A glutamate wedged in sequence between a lysine and a leucine marked the site, a helical surface where charged side chains mingled with small hydrophobic patches. The target was a calcineurin-like phosphoesterase domain-containing protein from Flavobacteriaceae, possibly just one domain of it, and the binder was an antibody Fv.

Target sequence: MKKILLLSDTHSYIDDDVLKYVKQADEVWHAGDIGDLKVTDAIKELKPLRGVYGNIDDAKTRGEFPEHNRFMCEDVDVWITHIGGYPPKYNLRVIEEIRKNPPKILFLGILIF

Starting design: VH: QVQLVQSGAEVKKPGSSVKVSCKASGYTFTDYGSHWVRQAPGQGLEWIGYINPRSGSTEYNQKFKDKATITADESTNTAYMELSSLRSEDTAVYYCARLIAASQYWGQGTLVTVSS VL: DIQMTQSPSTLSASVGDRVTITCSASSSRYLLHWYQQKPGKAPKLLIYTADDLASGVPARFSGSGSGTEFTLTISSLQPDDFATYYCHQYHNGRRTFGQGTKVEVK

Predicted structure:
Amino acid sequence: MKKILLLSDTHSYIDDDVLKYVKQADEVWHAGDIGDLKVTDAIKELKPLRGVYGNIDDAKTRGEFPEHNRFMCEDVDVWITHIGGYPPKYNLRVIEEIRKNPPKILFLGILIF
Amino acid sequence: QVQLVQSGAEVKKPGSSVKVSCKASGYTFTDYGSHWVRQAPGQGLEWIGYINPRSGSTEYNQKFKDKATITADESTNTAYMELSSLRSEDTAVYYCARLIAASQYWGQGTLVTVSS
Amino acid sequence: DIQMTQSPSTLSASVGDRVTITCSASSSRYLLHWYQQKPGKAPKLLIYTADDLASGVPARFSGSGSGTEFTLTISSLQPDDFATYYCHQYHNGRRTFGQGTKVEVK
Repeated sequence: MKKILLLSDTHSYIDDDVLKYVKQADEVWHAGDIGDLKVTDAIKELKPLRGVYGNIDDAKTRGEFPEHNRFMCEDVDVWITHIGGYPPKYNLRVIEEIRKNPPKILFLGILIF
Repeated sequence: QVQLVQSGAEVKKPGSSVKVSCKASGYTFTDYGSHWVRQAPGQGLEWIGYINPRSGSTEYNQKFKDKATITADESTNTAYMELSSLRSEDTAVYYCARLIAASQYWGQGTLVTVSS
Repeated sequence: DIQMTQSPSTLSASVGDRVTITCSASSSRYLLHWYQQKPGKAPKLLIYTADDLASGVPARFSGSGSGTEFTLTISSLQPDDFATYYCHQYHNGRRTFGQGTKVEVK
């Protein structure tokens, strides 16, 4: 059984307490709004990382991480994406793809204003 | 098998430059940073800097920011470090490395000798 | 800037001795590692995150400490353990090695 640490909205900051949880996990999934790449570099120091970019992420981060990350984890179809809208104005492409090919796990980085 | 294979030893005159290569194999090159570390004869280890090969983003030890330039070529899975304005105190073994806490790999080292 | 100070700089010891090397950081560190290096070879990771033993490293090696003070211990020194040892830290994109501790035969 894999232990997954779920992160989102770090905004250029990661403290040692979060890194202690990273060390306890088997891998880390980051749902966007990473900020400075030093955040994800610190996570990668300890564990494998899967990530996506979010609304605040700049060109360097968007060059390293995709908008959507879909993969198999222990035979579970997982989709990570960041949604920067408010209900009911979700991204139409995401909704259409879910209807066509639904994952078993959908991890959303939700930005609340 | 992860391997980091560096270019061969160099003998250079003061004031010249040198470019050391580090070819990676056995892993996805763009997923991991490439680090450079030097060791002068009889001295300790000094971290020079690193590059994120996917983004091209770099970070340098302040001591080396005007001495070293780190680059990467994704098409050949190769990291490079160029040293400029060489002086005798730049004589050292230069290592490339992949420095993940639990899983680390080092190149064999490249001796750069600067002498007149 | 992070300062990493090892003590002692050189240590003379005999096979079977308990060896202790210390590393002091100028501010609190979590990502603290220990390396072994033999002449003409690249460094080898021994301990990561202060107290986790790297794969294939003998159980006589151990790490301890937290905050600013860290210790590498060899419980019963073996002939293969005469080498130089470095602590190393990572924080906010910066990496620093200690100056090294040479363990040599008495």

Nothing was measured in a lab: every structure was predicted, and each effect was judged from the computed interface. Binder residues are marked heavy or light and numbered sequentially along each chain, not by an antibody scheme. The starting design, which could not be placed reliably on the target, served as the first lead.

## Trial 1: light 31

Light Leu31Tyr put a larger, aromatic side chain into CDR-L1, where the leucine had no dependable contacts. What this variant did to predicted binding, relative to the current lead, was reduce it. It had no settled position on the target either, so contacts offered no explanation.

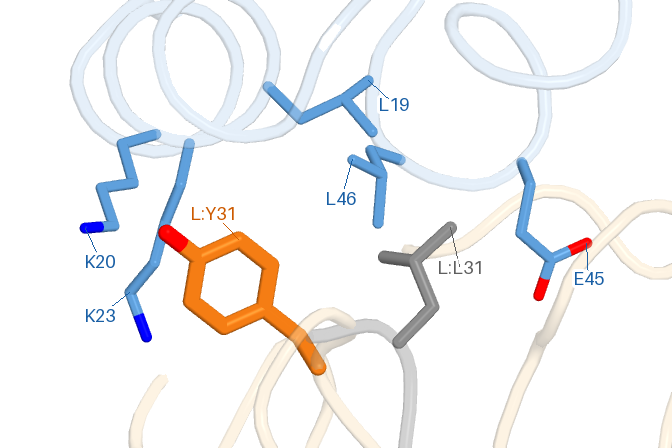
Light Leu31Tyr near target Leu19, Glu45 and Leu46, with the old side chain gray, the new one orange and target residues blue. Each close-up shows one of several predicted models, with close polar atoms joined by dashes; the text follows the consensus of the predictions, so the two can differ.

## Trial 2: heavy 101 and light 31

Heavy Ala101Asn/light Leu31Ile added an amide to CDR-H3 and moved the branch point of the CDR-L1 side chain. Neither old residue had a known partner. Relative to the current lead, the pair was predicted to bind worse. The complex remained uncertain, and the two effects could not be separated.

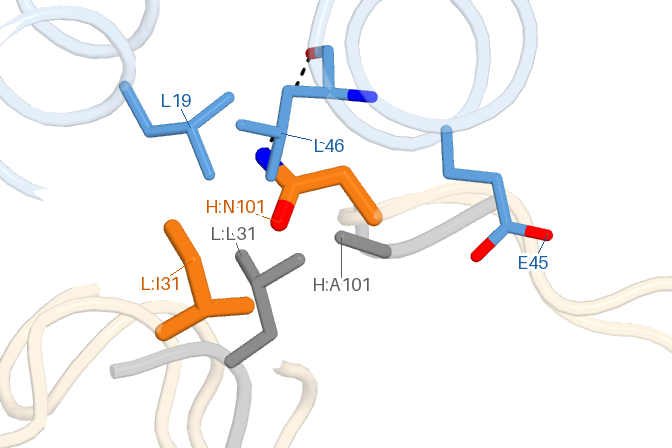
Heavy Ala101Asn/light Leu31Ile with target Leu19, Glu45 and Leu46.

## Trial 3: heavy 57 and light 31

Heavy Ser57Phe/light Leu31Thr put a ring in CDR-H2 and a small polar residue in CDR-L1, again at positions without established contacts. Swapping them in was expected to leave the antibody a weaker binder. No trustworthy arrangement emerged to show why, and the starting design stayed the lead.

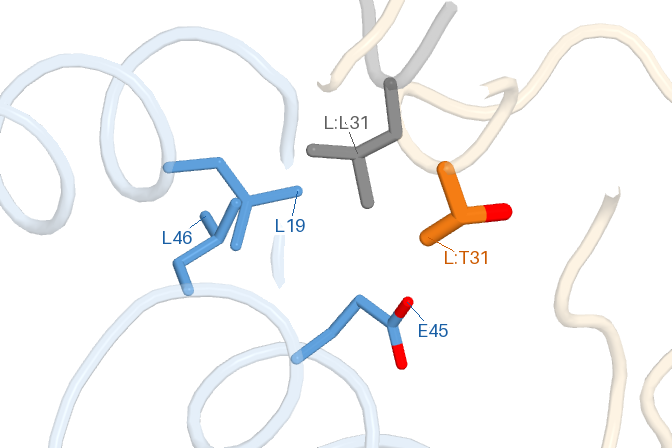
Light Leu31Thr beside target Leu19, Glu45 and Leu46.

## Trial 4: heavy 55 and 101

Heavy Ser55Ile/Ala101Ile replaced two small residues, neither with a defined partner, in CDR-H2 and CDR-H3. What the variant did to predicted binding was improve it, and it became the current lead.

The antibody now had a definite position. Heavy Ile55 lay against target Lys60, Gly63 and Glu64, while heavy Ile101 rested on target Glu45 and made a backbone-to-backbone hydrogen bond with it. Lysine and glutamate have nonpolar stems, and glycine leaves room for a close approach, so the isoleucines plausibly found useful packing on a charged surface. Neither swap was tested alone.

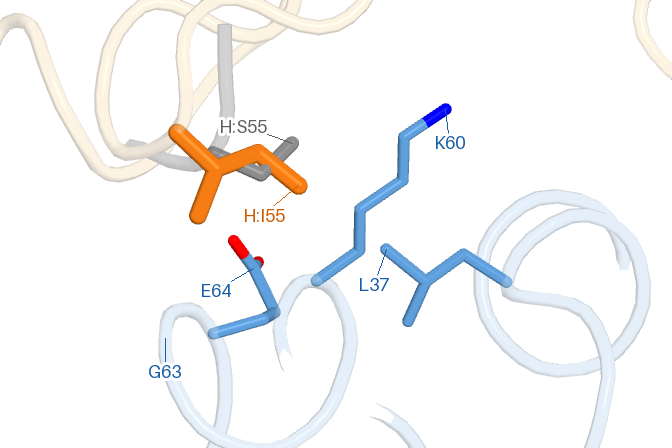
Heavy Ser55Ile among target Leu37, Lys60, Gly63 and Glu64.

## Trial 5: heavy 57 and light 31

Heavy Ser57Gly/light Leu31Ile changed a serine that grazed target Lys60 and a leucine nestled against target Leu19 and Leu46. Relative to the current lead, the pair was predicted to bind far worse. Its placement became unreliable. Glycine may have loosened CDR-H2, or isoleucine may have fitted the leucine patch poorly.

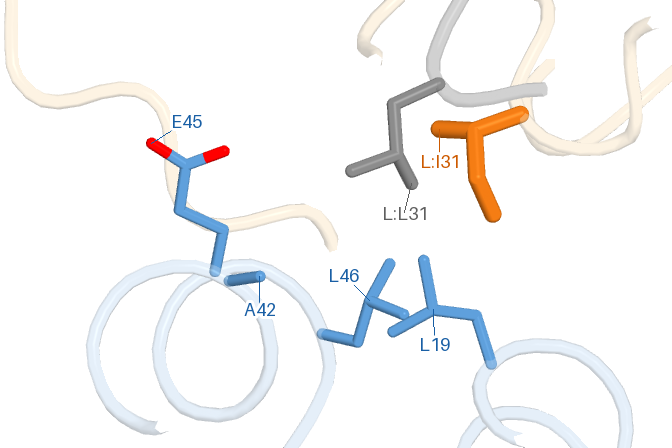
Light Leu31Ile with target Leu19, Ala42, Glu45 and Leu46.

## Trial 6: light 52

Light Asp52Arg reversed the charge of a CDR-L2 residue that lay against target Lys23 and formed a salt bridge with it. Swapping in arginine was expected to leave the antibody a much weaker binder. No dependable complex remained. The likely cause was the exchange of an attractive ion pair for two neighboring positive charges.

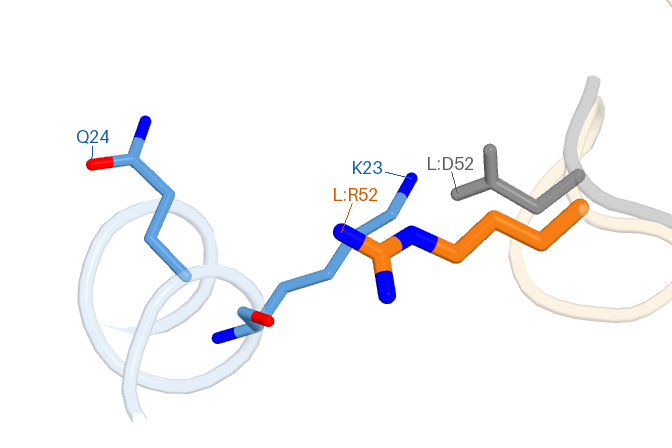
Light Asp52Arg laid onto the earlier design's pose, near target Lys23 and Gln24.

## Trial 7: heavy 54 and 101

Heavy Arg54His/Ile101Tyr altered both heavy-chain loops seen at the interface so far. The arginine had packed against target Glu64 and salt-bridged it, though close to the like charge of target Lys44, and the isoleucine had sat on target Glu45. What the variant did to predicted binding was reduce it sharply, leaving its position uncertain. Shorter, mostly neutral histidine probably could not keep the bridge, and tyrosine may have crowded the backbone hydrogen bond.

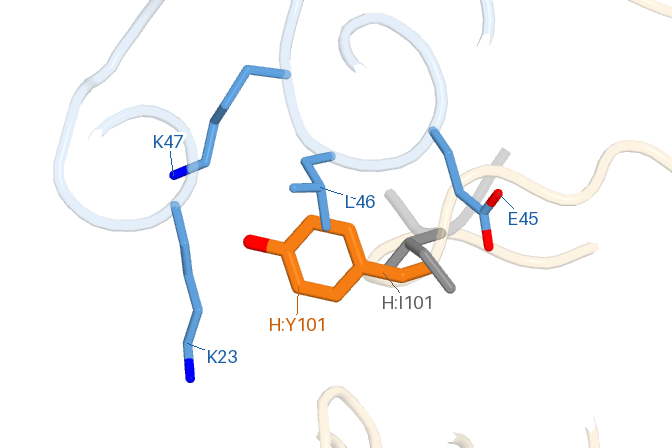
Heavy Ile101Tyr with target Lys23, Glu45, Leu46 and Lys47.

## Trial 8: heavy 57 and light 90

Heavy Ser57His/light Tyr90Phe changed the serine at the edge of target Lys60 and a CDR-L3 tyrosine lying on target Asp41 and Ala42. Relative to the current lead, the pair was predicted to bind far worse. The docking was no longer convincing. Histidine may have been awkward beside the lysine, and the contacts showed no specific role for the lost tyrosine hydroxyl, so the cause stayed open.

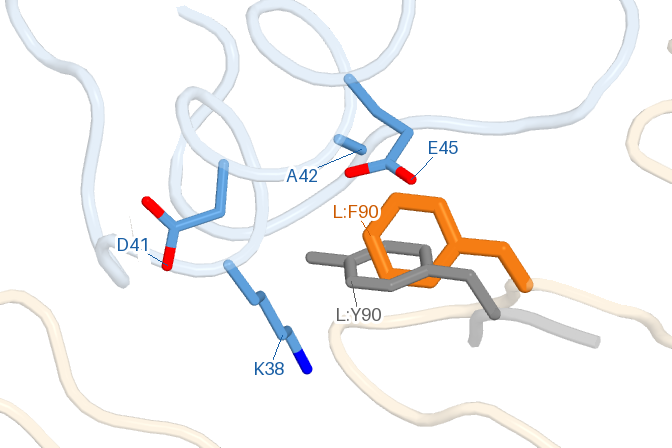
Light Tyr90Phe near target Lys38, Asp41, Ala42 and Glu45.

## Trial 9: heavy 59 and light 92

Heavy Glu59Trp/light Asn92Glu changed two neighbors of target Lys38. The CDR-H2 glutamate had packed on it and formed a salt bridge, whereas the CDR-L3 asparagine only brushed it. Swapping in the pair was expected to leave a much weaker binder. No stable placement was found, suggesting that a new acid on the light chain could not make up for a bulky ring replacing the established one.

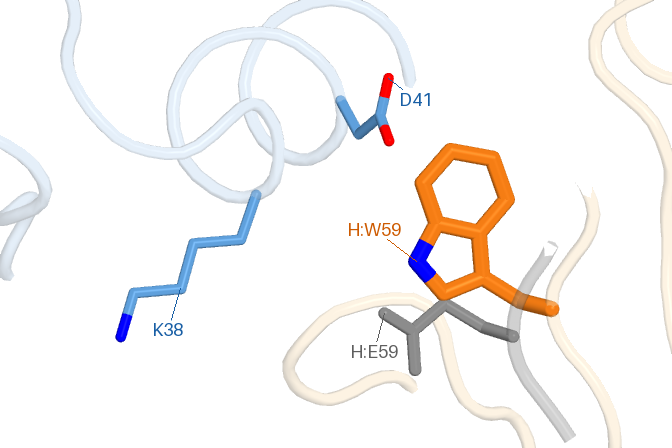
Heavy Glu59Trp beside target Lys38 and Asp41.

## Trial 10: heavy 54 and 101

Heavy Arg54Asn/Ile101Phe revisited the arginine bridged to target Glu64 and the isoleucine on target Glu45. What this variant did to predicted binding was lower it greatly. The complex again became ill-defined. As in trial 7, a lost positive charge came together with a ring in CDR-H3, so either could have been responsible.

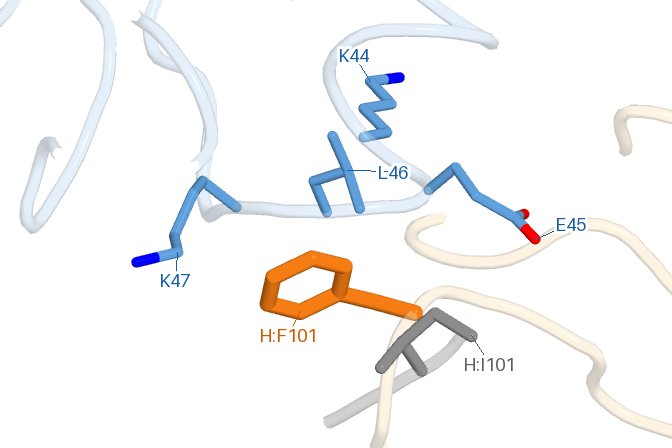
Heavy Ile101Phe laid onto the earlier design's pose, with target Lys44, Glu45, Leu46 and Lys47.

## Trial 11: light 33 and 49

Light His33Arg/Thr49Glu replaced a CDR-L1 histidine hydrogen-bonded to target Glu45 and a CDR-L2 threonine that packed on and hydrogen-bonded to target Lys23. Relative to the current lead, the pair was predicted to bind far worse. It could not be positioned with confidence, although both new charges complemented their targets. Perhaps the longer side chains did not fit where short ones already reached.

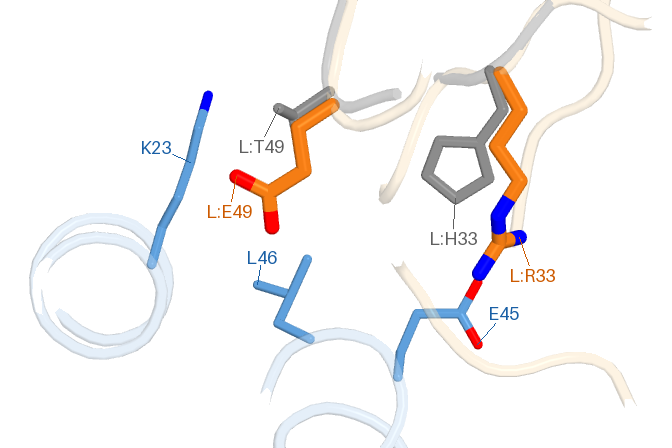
Light Thr49Glu/His33Arg laid onto the earlier design's pose, near target Lys23, Glu45 and Leu46.

## Trial 12: heavy 57

Heavy Ser57Asp gave a negative charge to the serine that only just reached target Lys60. Swapping in aspartate was expected to leave the antibody a stronger binder, and this became the current lead.

Heavy Asp57 packed against the lysine and formed a salt bridge with it. A short acid apparently turned a glancing contact into an ion pair with little added bulk. Phenylalanine, glycine and histidine, each tried here alongside another swap, could not have supplied that charge.

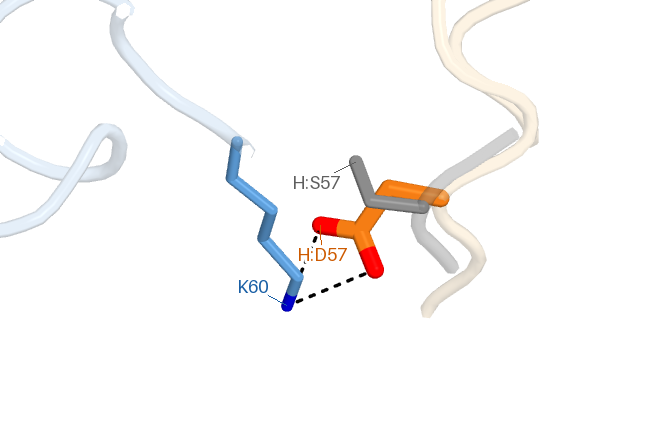
Heavy Ser57Asp next to target Lys60.

## Trial 13: heavy 55

Heavy Ile55Leu exchanged the side chain resting on target Lys60 and Gly63 for its isomer. What the variant did to predicted binding was reduce it steeply. The antibody lost its defined position. Since size and hydrophobicity hardly changed, shape probably mattered: isoleucine branches next to the backbone, which may have suited the helix surface or steadied the loop.

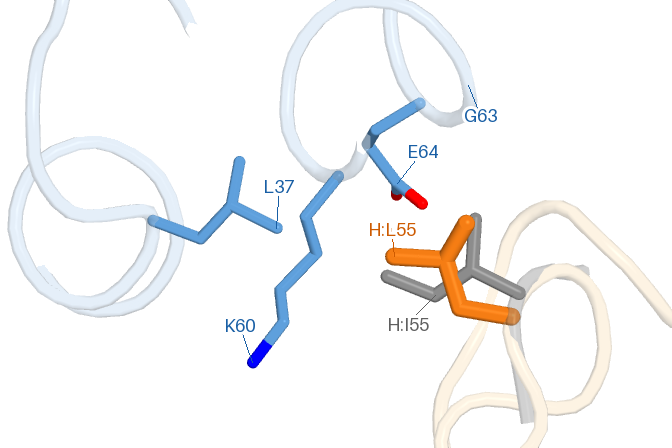
Heavy Ile55Leu among target Leu37, Lys60, Gly63 and Glu64.

## Trial 14: heavy 54

Heavy Arg54Lys kept the positive charge of the residue that packed on and salt-bridged target Glu64. Relative to the current lead, it was predicted to bind far worse. No reliable complex formed in the model. In this background charge alone seemed insufficient, perhaps because lysine lacks arginine's reach and broad hydrogen-bonding head.

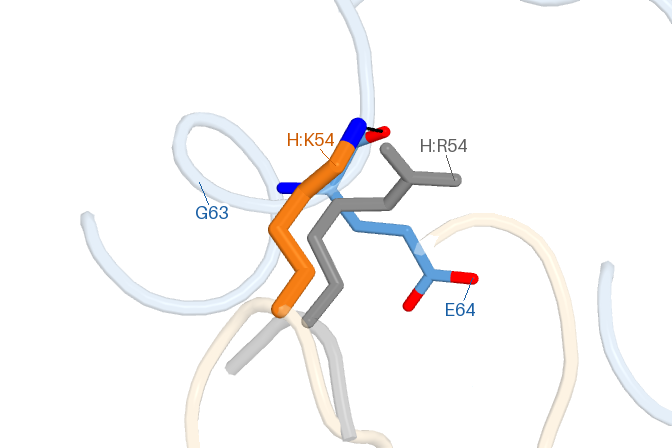
Heavy Arg54Lys with target Gly63 and Glu64.

## Trial 15: heavy 54 and light 31

Heavy Arg54Lys/light Leu31Phe changed the partner of target Glu64 and the leucine touching target Leu19, Glu45 and Leu46. Swapping in both was expected to leave a much weaker binder.

This time the contacts could be read. Heavy Lys54 packed on target Glu64 and hydrogen-bonded to its backbone, without the salt bridge. Light Phe31 kept the leucine's partners and added target Ala42, while light Asp52 stopped packing on target Lys23. The wider ring contact evidently did not offset the losses.

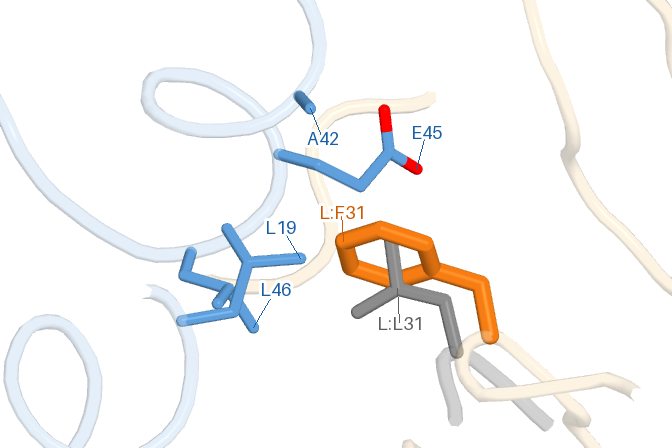
Light Leu31Phe with target Leu19, Ala42, Glu45 and Leu46.

## Trial 16: heavy 33 and 54

Heavy Gly33Asn/Arg54Lys added a side chain to a CDR-H1 glycine that had no steady contact, and again replaced the arginine bridged to target Glu64. What the pair did to predicted binding was improve it, making this the current lead.

Heavy Asn33 hydrogen-bonded to target Asp41, and heavy Lys54 again packed on target Glu64 and bonded to its backbone. Comparison with trial 14 showed that asparagine made the difference when lysine was present, probably by adding a polar anchor. It was never tried with arginine, so lysine itself was not shown to help.

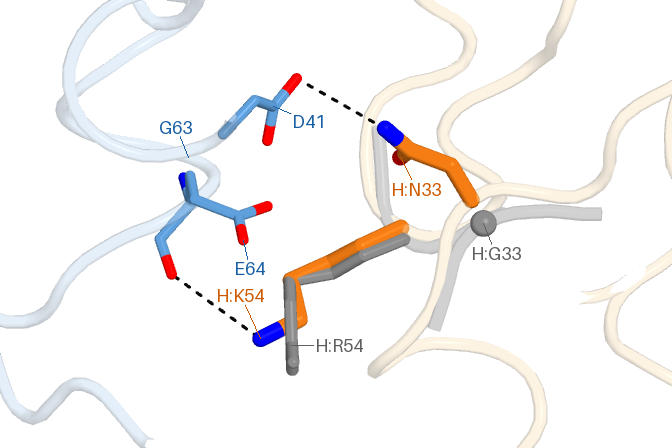
Heavy Arg54Lys/Gly33Asn with target Asp41, Gly63 and Glu64.

## Trial 17: heavy 100 and light 49

Heavy Ile100Ala/light Thr49Val trimmed a CDR-H3 residue that skimmed target Lys44 and Glu45, and replaced the threonine hydrogen-bonded to target Lys23. Relative to the current lead, the pair was predicted to bind about the same, and it was not carried forward.

Heavy Ala100 kept the faint contacts, and light Val49 packed on the lysine without the hydrogen bond. Unless the effects cancelled, neither the isoleucine's bulk nor the threonine's hydroxyl contributed much.

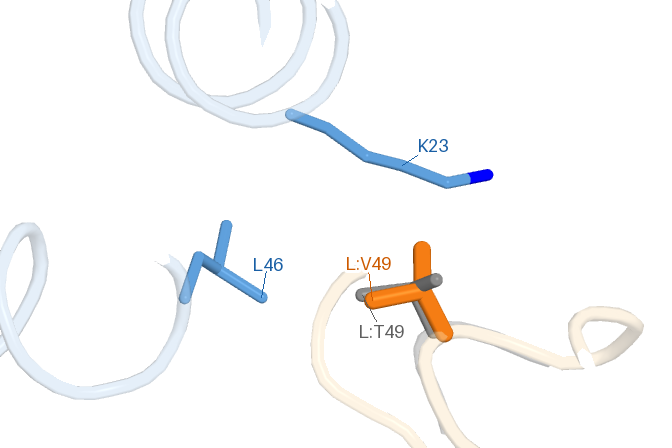
Light Thr49Val beside target Lys23 and Leu46.

## What the target wanted

The best design came from trial 16 and carried heavy Gly33Asn/Arg54Lys/Ser55Ile/Ser57Asp/Ala101Ile, with the light chain unchanged. It was predicted to bind far better than the start, with a moderately confident interface.

Final design: VH: QVQLVQSGAEVKKPGSSVKVSCKASGYTFTDYNSHWVRQAPGQGLEWIGYINPKIGDTEYNQKFKDKATITADESTNTAYMELSSLRSEDTAVYYCARLIIASQYWGQGTLVTVSS VL: DIQMTQSPSTLSASVGDRVTITCSASSSRYLLHWYQQKPGKAPKLLIYTADDLASGVPARFSGSGSGTEFTLTISSLQPDDFATYYCHQYHNGRRTFGQGTKVEVK

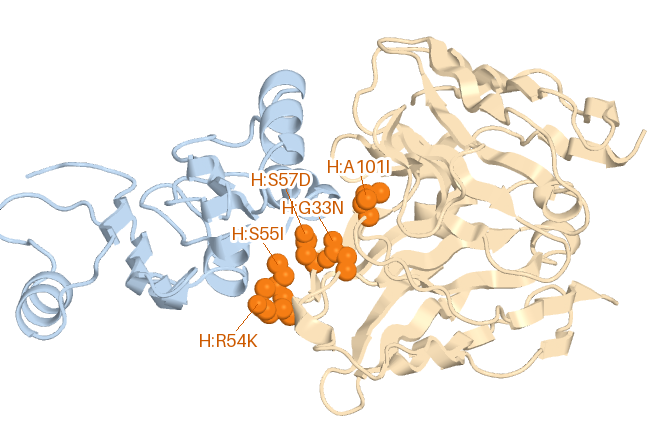
The whole final complex, target pale blue and binder pale orange, with side chains that differ from the start as orange spheres.

The predictions favored acids facing the target's lysines: heavy Asp57 at Lys60, heavy Glu59 at Lys38, and light Asp51 and Asp52 at Lys23. The target's acids took hydrogen-bond donors, with heavy Asn33 at Asp41 and heavy Asn52 and Lys54 at Glu64. Target Glu45 was the hub, hydrogen-bonded by light His33 and the backbone of heavy Ile101, and salt-bridged by light Arg95.

Packing appeared to depend on shape. Heavy position 55 favored isoleucine against target Lys60 and Gly63. Light Leu31 covered target Leu19 and Leu46, light Tyr30 lay on target Asp16, Leu19 and Lys20, and light Tyr90 on target Ala42 and Glu45. Heavy 100 and light 49 together tolerated alanine and valine.

The predictions argued against a positive charge at light 52, leucine at heavy 55, and giving up heavy Arg54 without heavy Asn33 in place. Less firmly, since these came in pairs, they disfavored rings at heavy 57, 59 and 101 and long charged residues at light 33 and 49. No variant that replaced light Leu31 improved predicted binding.